The target was a Cro-like repressor protein, with the sequence: MTDLRDKYVEVVNHFGNQHKTAEALGCSQPLVWKWVNEKSDISPILALRAQKASAGKFKASELSPELAEFAGMIIH

The starting design was an antibody Fv: VH: QVELVQSGAEVKKPGESLKISCKGSGYIFSYHNIGWVRQAPGKGLEWMGEINLFLDTIEYSPSFQGQVTISADKSISTAYLQWSSLKASDTAMYYCARLATKRSPEDYWGQGTLVTVSS VL: DIALTQPASVSGSPGQSITISCTGTSSDVVRFEDVSWYQQHPGKAPKLMIYEDSKRPSGVSNRFSGSKSGNTASLTISGLQAEDEADYYCSSYPEDTPYLVFGGGTKLTVL

The two are predicted to dock like this:
């Protein structure tokens, strides 16, 4: 149904579970719960942390709709 | 057309078990959460919990943890709410709902199941 | 201990504007985000009127508006009509919780 929820589930599976994901990203487990239940989207800052913590496996612009707006801008 | 159709009204005695149902149609049932909401006679809405059918996880309100069981059978697109031992205080209208989300800003509610528990 | 407080009742005359408040617990450390408002007529299931604090679902009249300031959300109904007479509930997923909370409800009477 939604590509974004699928991506959040992949992030959770990468770190193991919601608690481990929260620990890795420096946030609370209830916040991770809200992502996979489609109650909220990951923030830009936490999306960047997910990119770093996954060694680039997940791209922050693919996790955060807010950052996706700037994906087409050339910032070098 | 998205619909949630609930099982019929129940009249029970304290101590009896009960399982009520909520059948979804018009959408892919396993892609959406189903929540349960209680409304005691003349009282407000209380969120009891919800099931994430995509992940097969369940979250309960602290007030209802251990008091009820939420479950589902995806093969027949049906969610359930059940009690092992009813109390008179369980007398209420029970709604199932597919509540609005970030990706689907529309809510869908069942018609409600009235449960009456009296001795 | 996490609660949303609403007035028990509010009344107004046809054509007036009224506002229904929804205030989080007095602790001030709990933030209420993504506030929704539901309308419920007698014998009917609730209907979503406002989501994400101030957004209207398709098909909901622009006479209904939502706002939030601090730990208080407000539903404003302008141009009050007889069919607006109903019970109104706010809801939110409080910060740092994985569960939904409803307000106690407000009975709106149109006089």
């Amino acid at each position: 149904m939604t590509d974004l929820r699928d991506k959040y589930v992949e992030v959770v599976n990468h770190f193991g579970n919601q608690h481990k994901t929260a620990e890795a990203l420096g946030c609370s487990q209830p916040l991770v719960w809200k992502w996979v239940n489609e109650k909220s989207d990951i923030s830009p800052i936490l999306a960047l942390r997910a990119q770093k913590a996954s060694a680039g496996k997940f791209k922050a612009s693919e996790l955060s709709p807010e950052l996706a707006e700037f994906a087409g801008m050339i910032i070098h | 057309q998205v619909e949630l159709v609930q099982s019929g009204a129940e009249v029970k005695k304290p101590g009896e078990s009960l399982k009520i149902s909520c059948k979804g149609s018009g959408y892919i049932f396993s892609y959406h959460n189903i929540g349960w909401v209680r409304q005691a006679p003349g009282k407000g809405l209380e969120w009891m919990g919800e099931i994430n059918l995509f992940l097969d996880t369940i979250e309960y309100s602290p007030s209802f943890q251990g008091q009820v069981t939420i479950s589902a059978d995806k093969s027949i697109s049906t969610a359930y709410l059940q009690w092992s031992s009813l109390k008179a205080s369980d007398t209420a209208m029970y709604y199932c709902a597919r509540l609005a989300t970030k990706r689907s800003p529309e809510d869908y509610w069942g018609q409600g199941t009235l449960v009456t528990v009296s001795s | 201990d996490i609660a949303l407080t609403q007035p028990a009742s509010v009344s107004g005359s046809p054509g007036q504007s009224i506002t229904i408040s929804c205030t989080g617990t007095s602790s001030d450390v709990v933030r209420f985000e993504d506030v929704s408002w539901y309308q419920q007529h007698p014998g009917k299931a609730p209907k979503l009127m406002i989501y994400e604090d101030s957004k209207r679902p398709s098909g909901v009249s622009n006479r209904f508006s939502g706002s939030k300031s601090g730990n208080t959300a407000s539903l404003t109904i302008s141009g009050l009509q007889a069919e607006d007479e109903a019970d109104y509930y706010c809801s939110s997923y409080p910060e740092d919780t994985p569960y939904l909370v409803f307000g106690g409800g407000t009975k709106l009477t149109v006089l």

Residues are numbered sequentially along each chain, not by an antibody convention. The site comprised the target's helical residues Leu4, Arg5, Asp6, Val9, Pro30, Trp33, Lys34, Val36 and Asn37, together with loop residues Ser28 and Glu38 through Asp41. Heavy CDR-H1 and CDR-H2 met Arg5, Val9, Val36 and Asn37, while CDR-H3 followed the Glu38 loop. Light CDR-L3 covered Pro30, Trp33 and Lys34. All structures here were modeled, and every binding effect is a prediction, not a measurement.

The first trial made heavy Glu50→Gly + heavy Asn52→Arg + heavy Phe54→Arg. The predicted interaction with the target suffered greatly. Heavy Glu50 had formed a salt bridge with target Lys39, heavy Asn52 had hydrogen-bonded to target Asn37 and the Val36 backbone, and heavy Phe54 had rested against target Arg5 and Val9. The variant could not be placed reliably, but removing an acid and adding arginines near basic target residues plausibly spoiled the charge match. The starting sequence remained the working design.

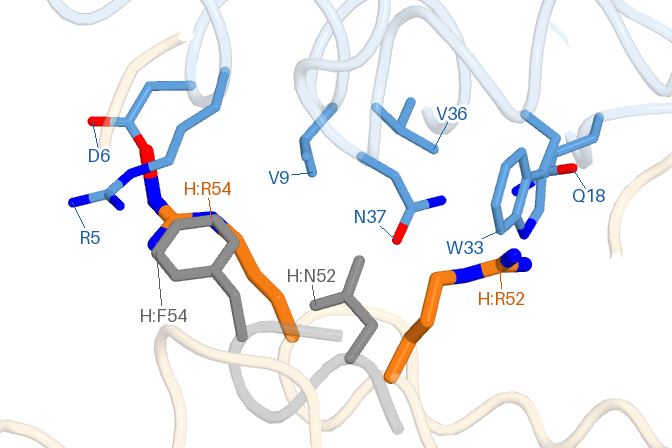
Heavy Phe54→Arg and heavy Asn52→Arg near target Arg5, Val9, Val36 and Asn37, with old side chains gray, new ones orange and target residues blue. Dashes in these pictures mark polar contacts in a single prediction; some don't hold up in repeat predictions, and the text doesn't count them.

Trial 2 set heavy Phe54→Tyr + light Tyr93→Thr against the working design, and predicted binding was roughly a tie. Heavy Tyr54 kept contact with target Arg5 and exchanged packing against Val9 for a hydrogen bond to Asp6. Light Thr93 retained a backbone hydrogen bond to target Lys34 but lost the tyrosine's contacts with Trp33 and Lys39. A gain and a loss may have canceled. Neither mutation was kept.

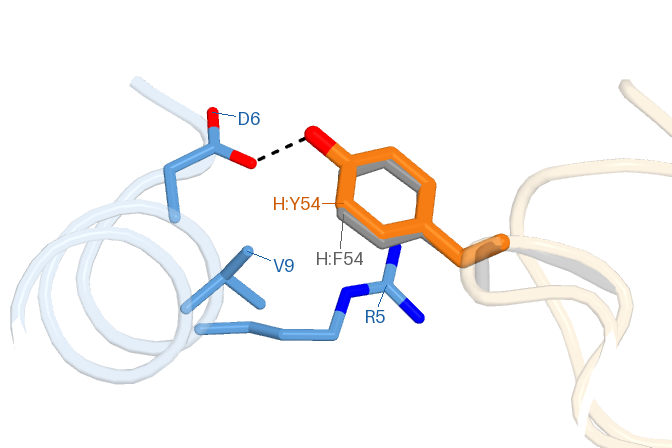
Heavy Phe54→Tyr beside target Arg5, Asp6 and Val9.

Trial 3 introduced heavy Tyr31→Leu + heavy Lys102→Gly + light Pro98→Arg. This variant was expected to bind more weakly and was set aside. Heavy Tyr31 had bonded through its backbone to target Arg5, heavy Lys102 had lain along target Glu38 to Ser40, and light Pro98 had touched target Pro30 and Trp33. The new contacts were uncertain. Glycine may have loosened CDR-H3, or arginine may have suited the nonpolar patch poorly.

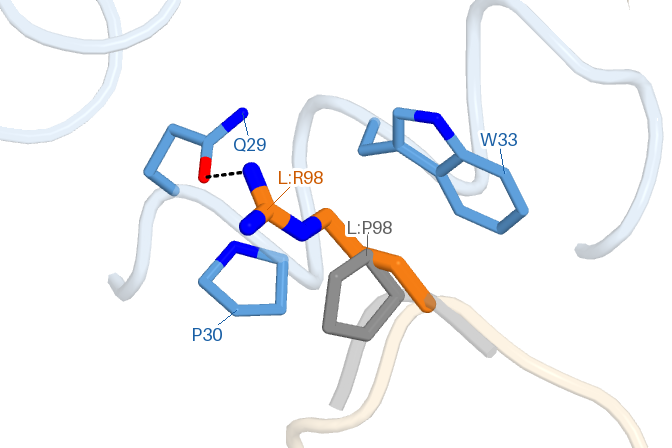
Light Pro98→Arg with target Gln29, Pro30 and Trp33.

In trial 4, heavy Phe54→Glu + light Tyr93→Trp sent predicted binding sharply downward, and the pair was discarded. No dependable arrangement emerged. Glutamate removed the ring that had covered target Arg5 and Val9 and may have been repelled by nearby Asp6. Tryptophan may have fitted awkwardly where tyrosine had met target Trp33 and Lys39.

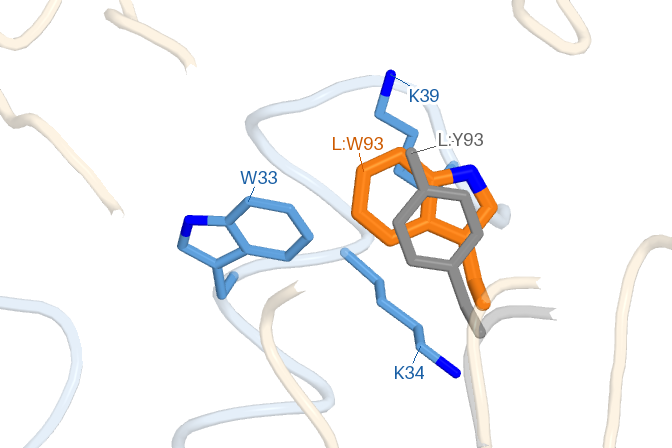
Light Tyr93→Trp among target Trp33, Lys34 and Lys39.

Trial 5, heavy Thr101→Arg + light Tyr93→Asp, gave a worse predicted binder and was not retained. Heavy Thr101 had leaned on target Glu38, and light Tyr93 on target Trp33 and Lys39. Although each new charge was opposite to a neighboring target charge, the model settled on no clear binding mode. Any attraction perhaps failed to repay the lost packing and the cost of stripping water from charged groups.

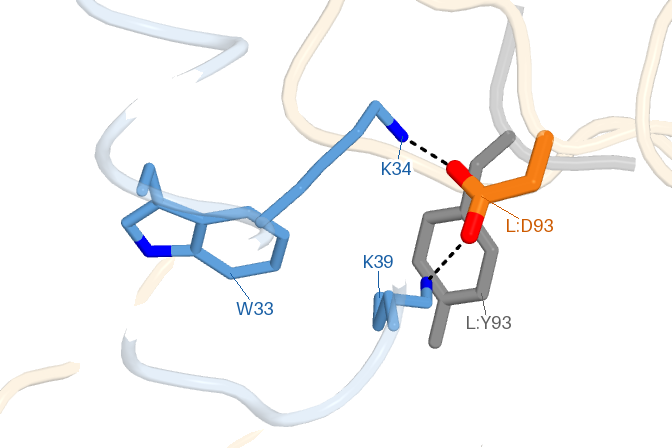
Light Tyr93→Asp with target Trp33, Lys34 and Lys39.

Trial 6 tested light Pro94→Val alone. The modeled interaction suffered badly, so proline stayed. Its only contact had been a backbone hydrogen bond to target Lys34, and the variant's contacts could not be established. Because proline restricts backbone rotation, it probably helped hold CDR-L3 in shape.

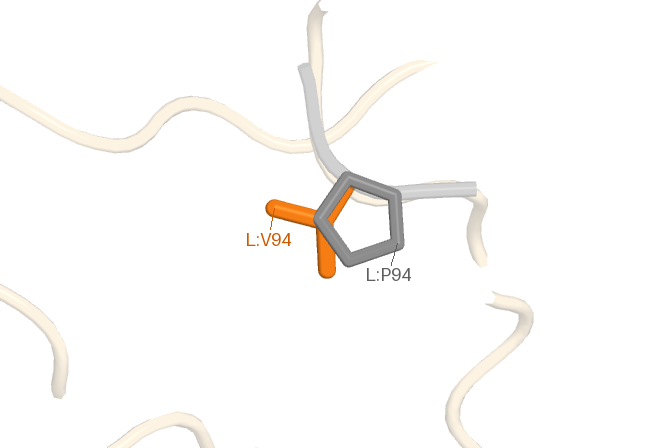
Light Pro94→Val, with no target residue near enough to be drawn.

Trial 7 compared heavy Phe54→Tyr with the working design, and the predicted advantage went to the variant. The ring still lay against target Arg5, and although contact with Val9 disappeared, a hydrogen bond formed to Asp6. The added hydroxyl apparently suited this polar part of the helix, suggesting that light Tyr93→Thr had offset the benefit in trial 2. This variant became the working design.

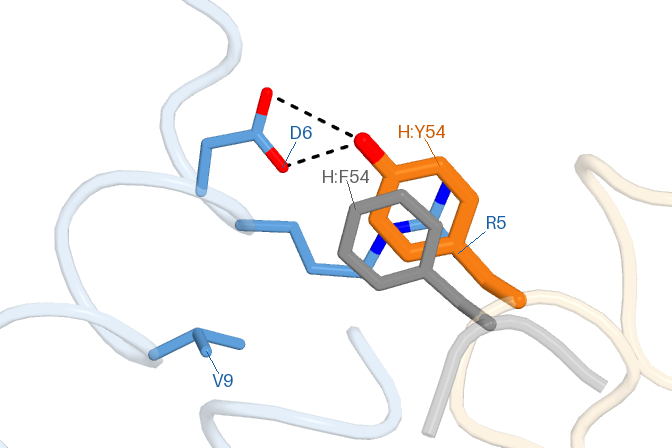
Heavy Phe54→Tyr with target Arg5, Asp6 and Val9.

Trial 8 combined heavy Arg103→Tyr + light Tyr93→Trp + light Pro98→Ile. The variant was expected to bind far more weakly and was dropped. Heavy Tyr103 reached target Thr2 and Leu4 but replaced the salt bridge to Asp41 with a hydrogen bond. Heavy Lys102 paired with that aspartate instead, abandoning target Glu38 and Lys39. Light Trp93 preserved packing but lost hydrogen bonds to target Lys34 and Lys39, while light Ile98 kept proline's contacts. The disturbed polar interactions were a likely cause.

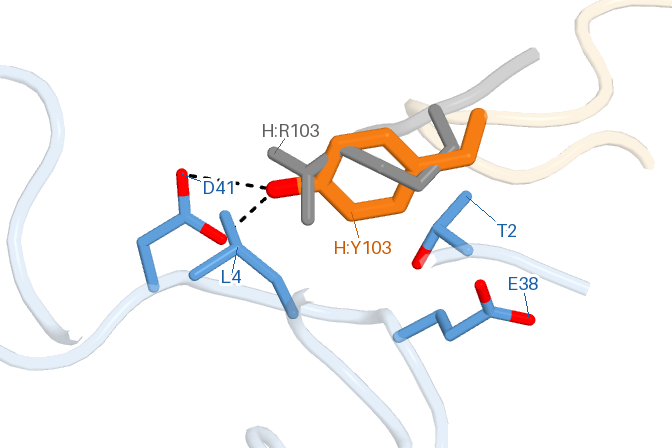
Heavy Arg103→Tyr near target Thr2, Leu4, Glu38 and Asp41.

In trial 9, light Pro98→Ile alone moved predicted binding in neither direction appreciably. Isoleucine covered target Pro30 and Trp33 as proline had, so either nonpolar side chain seemed adequate, and the loss in trial 8 probably arose from the other mutations. The working design was unchanged.

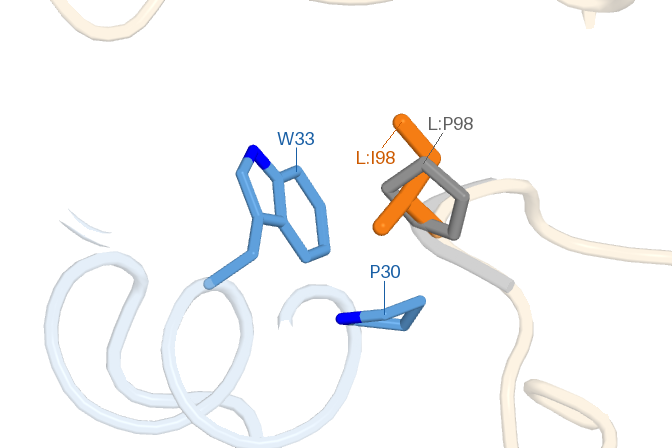
Light Pro98→Ile against target Pro30 and Trp33.

Trial 10, heavy Tyr31→Asn + light Asp34→Glu + light Pro98→Ile, gave a better predicted binder. Heavy Asn31 kept the backbone bond to target Arg5, and light Ile98 again met target Pro30 and Trp33. Light Asp34 had only grazed target Lys39 and Ser40, and its replacement made no persistent contact. However, neighboring light Glu33 gained a salt bridge to target Lys34. This may have outweighed the losses: heavy Arg103 left target Glu38, and light Tyr93 gave up its packing against target Trp33 and its hydrogen bond to Lys39. No single mutation could be credited, and all three were carried forward.

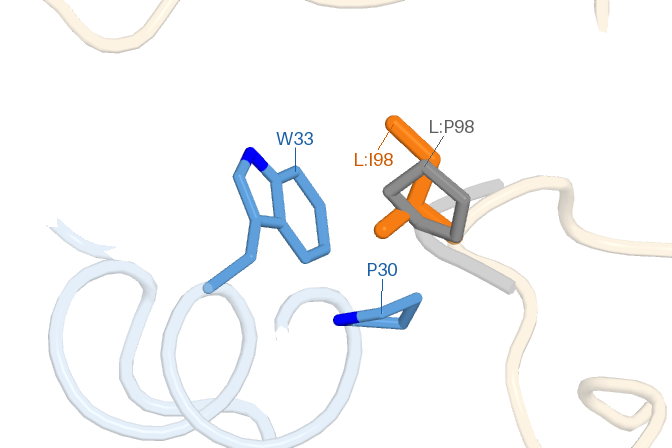
Light Pro98→Ile beside target Pro30 and Trp33.

Trial 11 made heavy Tyr54→Lys + heavy Leu55→Trp + light Asp96→Glu. The computed interaction suffered severely, and the variant, which had no trustworthy placement, was rejected. Lysine put a positive charge where tyrosine had engaged target Arg5 and Asp6. Tryptophan may have crowded leucine's place against target Val9 and Val36, and the longer glutamate may have disrupted the hydrogen bond to target Ser28.

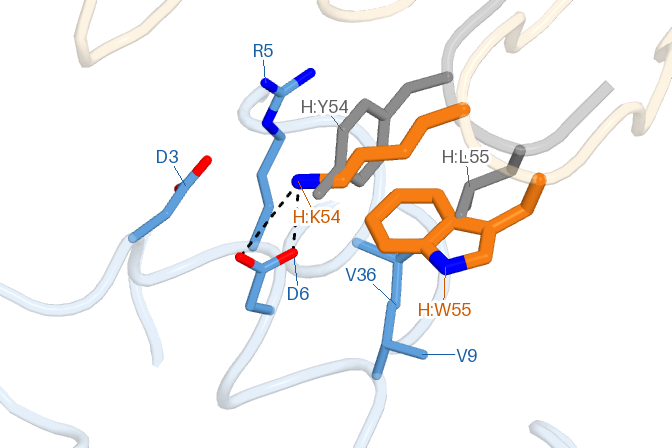
Heavy Leu55→Trp and heavy Tyr54→Lys near target Arg5, Asp6, Val9 and Val36.

Trial 12 tested heavy Tyr54→Leu + heavy Lys102→Arg + light Tyr93→Trp. The working design held a large predicted advantage and was retained. Heavy Leu54 touched target Arg5 but lost the bond to Asp6. Heavy Arg102 formed a salt bridge with target Asp41 while giving up lysine's loop packing and backbone bond to Glu38. Light Trp93 met target Trp33 and Lys39 instead of Lys34. Hydrogen bonds gained from heavy Asn52 to target Val36 and from light Pro94 to target Lys34 evidently did not compensate.

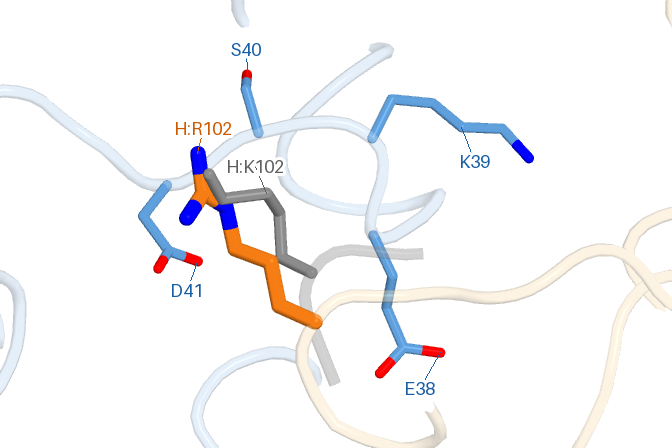
Heavy Lys102→Arg along target Glu38, Lys39, Ser40 and Asp41.

Trial 13 introduced heavy Ala100→Gln + light Tyr93→Leu. The variant was expected to bind more tightly and became the working design. Neither residue at heavy position 100 touched the target consistently. Light Leu93 lay against target Lys34 and Lys39, whereas tyrosine had by then contacted only Lys34. Light Pro94 and Glu95 gained backbone bonds to target Lys34, and heavy Arg103 returned to target Glu38, although light Asp96 lost its bond to target Ser28. Leucine may have suited the lysines' hydrocarbon stems, but an indirect contribution from glutamine could not be excluded.

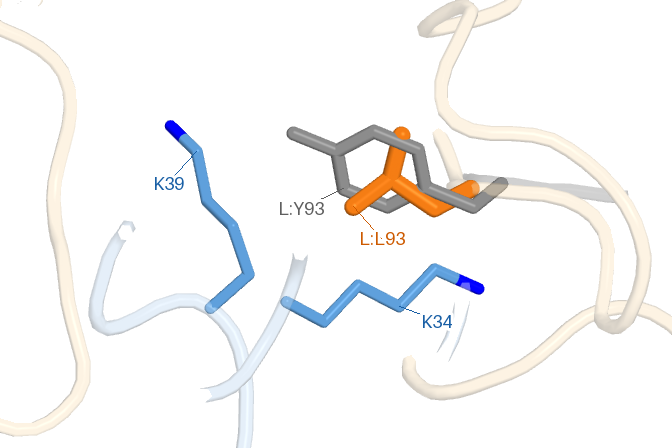
Light Tyr93→Leu with target Lys34 and Lys39.

In trial 14, heavy Arg103→Thr drove predicted binding steeply downward, and arginine was kept. Threonine still touched target Glu38 and added a hydrogen bond to it, but the salt bridge to Asp41 vanished. A short, neutral side chain apparently could not replace arginine's reach and charge.

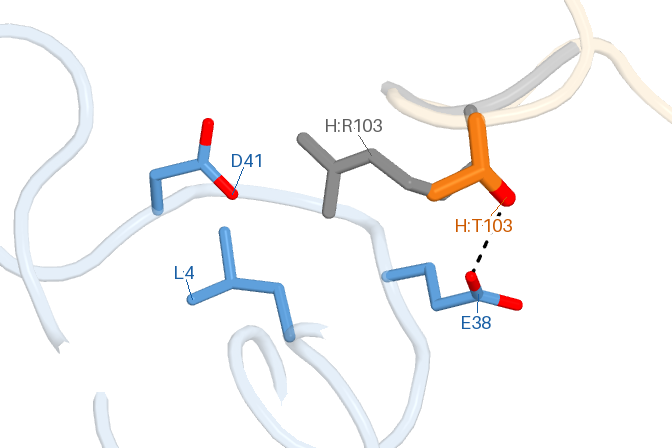
Heavy Arg103→Thr near target Leu4, Glu38 and Asp41.

Trial 15, heavy Lys102→Trp, gave a much worse predicted binder and was not adopted. Tryptophan preserved lysine's contacts with target Glu38 to Ser40, reached Leu4 and added a bond to the Glu38 backbone. Yet heavy Arg103 exchanged target Asp41 for salt bridges with Asp3 and Glu38, coming close to the like-charged Arg5. Displacing this neighbor probably cost more than the new contacts supplied.

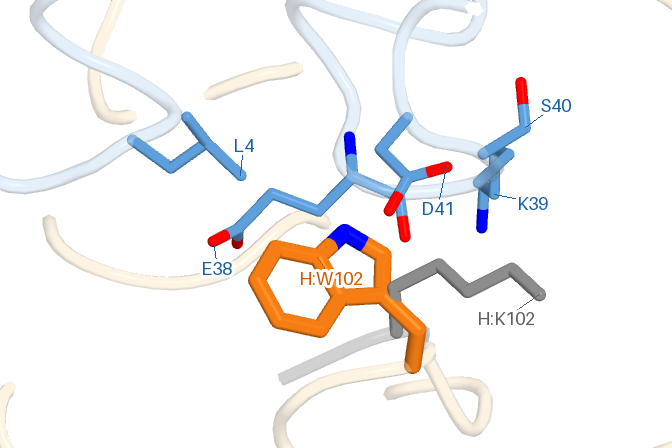
Heavy Lys102→Trp with target Leu4 and Glu38 through Asp41.

The best design was that of trial 13, predicted to bind far better than the start through a confidently modeled interface. It carried heavy Tyr31→Asn + heavy Phe54→Tyr + heavy Ala100→Gln + light Asp34→Glu + light Tyr93→Leu + light Pro98→Ile.

Its sequence was: VH: QVELVQSGAEVKKPGESLKISCKGSGYIFSNHNIGWVRQAPGKGLEWMGEINLYLDTIEYSPSFQGQVTISADKSISTAYLQWSSLKASDTAMYYCARLQTKRSPEDYWGQGTLVTVSS VL: DIALTQPASVSGSPGQSITISCTGTSSDVVRFEEVSWYQQHPGKAPKLMIYEDSKRPSGVSNRFSGSKSGNTASLTISGLQAEDEADYYCSSLPEDTIYLVFGGGTKLTVL

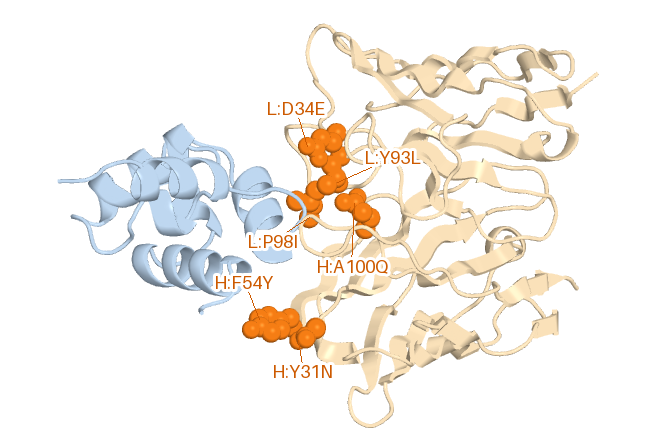
The final complex, with the target pale blue, the binder pale orange and side chains that differ from the start as orange spheres.

The predictions favored tyrosine at heavy 54, with a ring for target Arg5 and a hydroxyl for Asp6, and lysine at heavy 102 along the target loop, beside heavy Arg103 paired with target Asp41. In the light chain they favored Pro94 and accepted proline or isoleucine at 98. The best combination also surrounded target Lys34 with light Leu93, light Glu33 and the CDR-L3 backbone. It retained acidic heavy Glu50 for target Lys39, polar heavy Asn33 and Asn52 for target Asn37, and aliphatic heavy Leu55 for target Val9 and Val36, although none of these was tested alone.

The clearest things to avoid were valine at light 94, tryptophan at heavy 102 and threonine at heavy 103. Charged residues at heavy 54 and tryptophan at light 93 also fared poorly, but were tried only alongside other mutations. In these models, added contacts never made up for separating heavy Arg103 from target Asp41.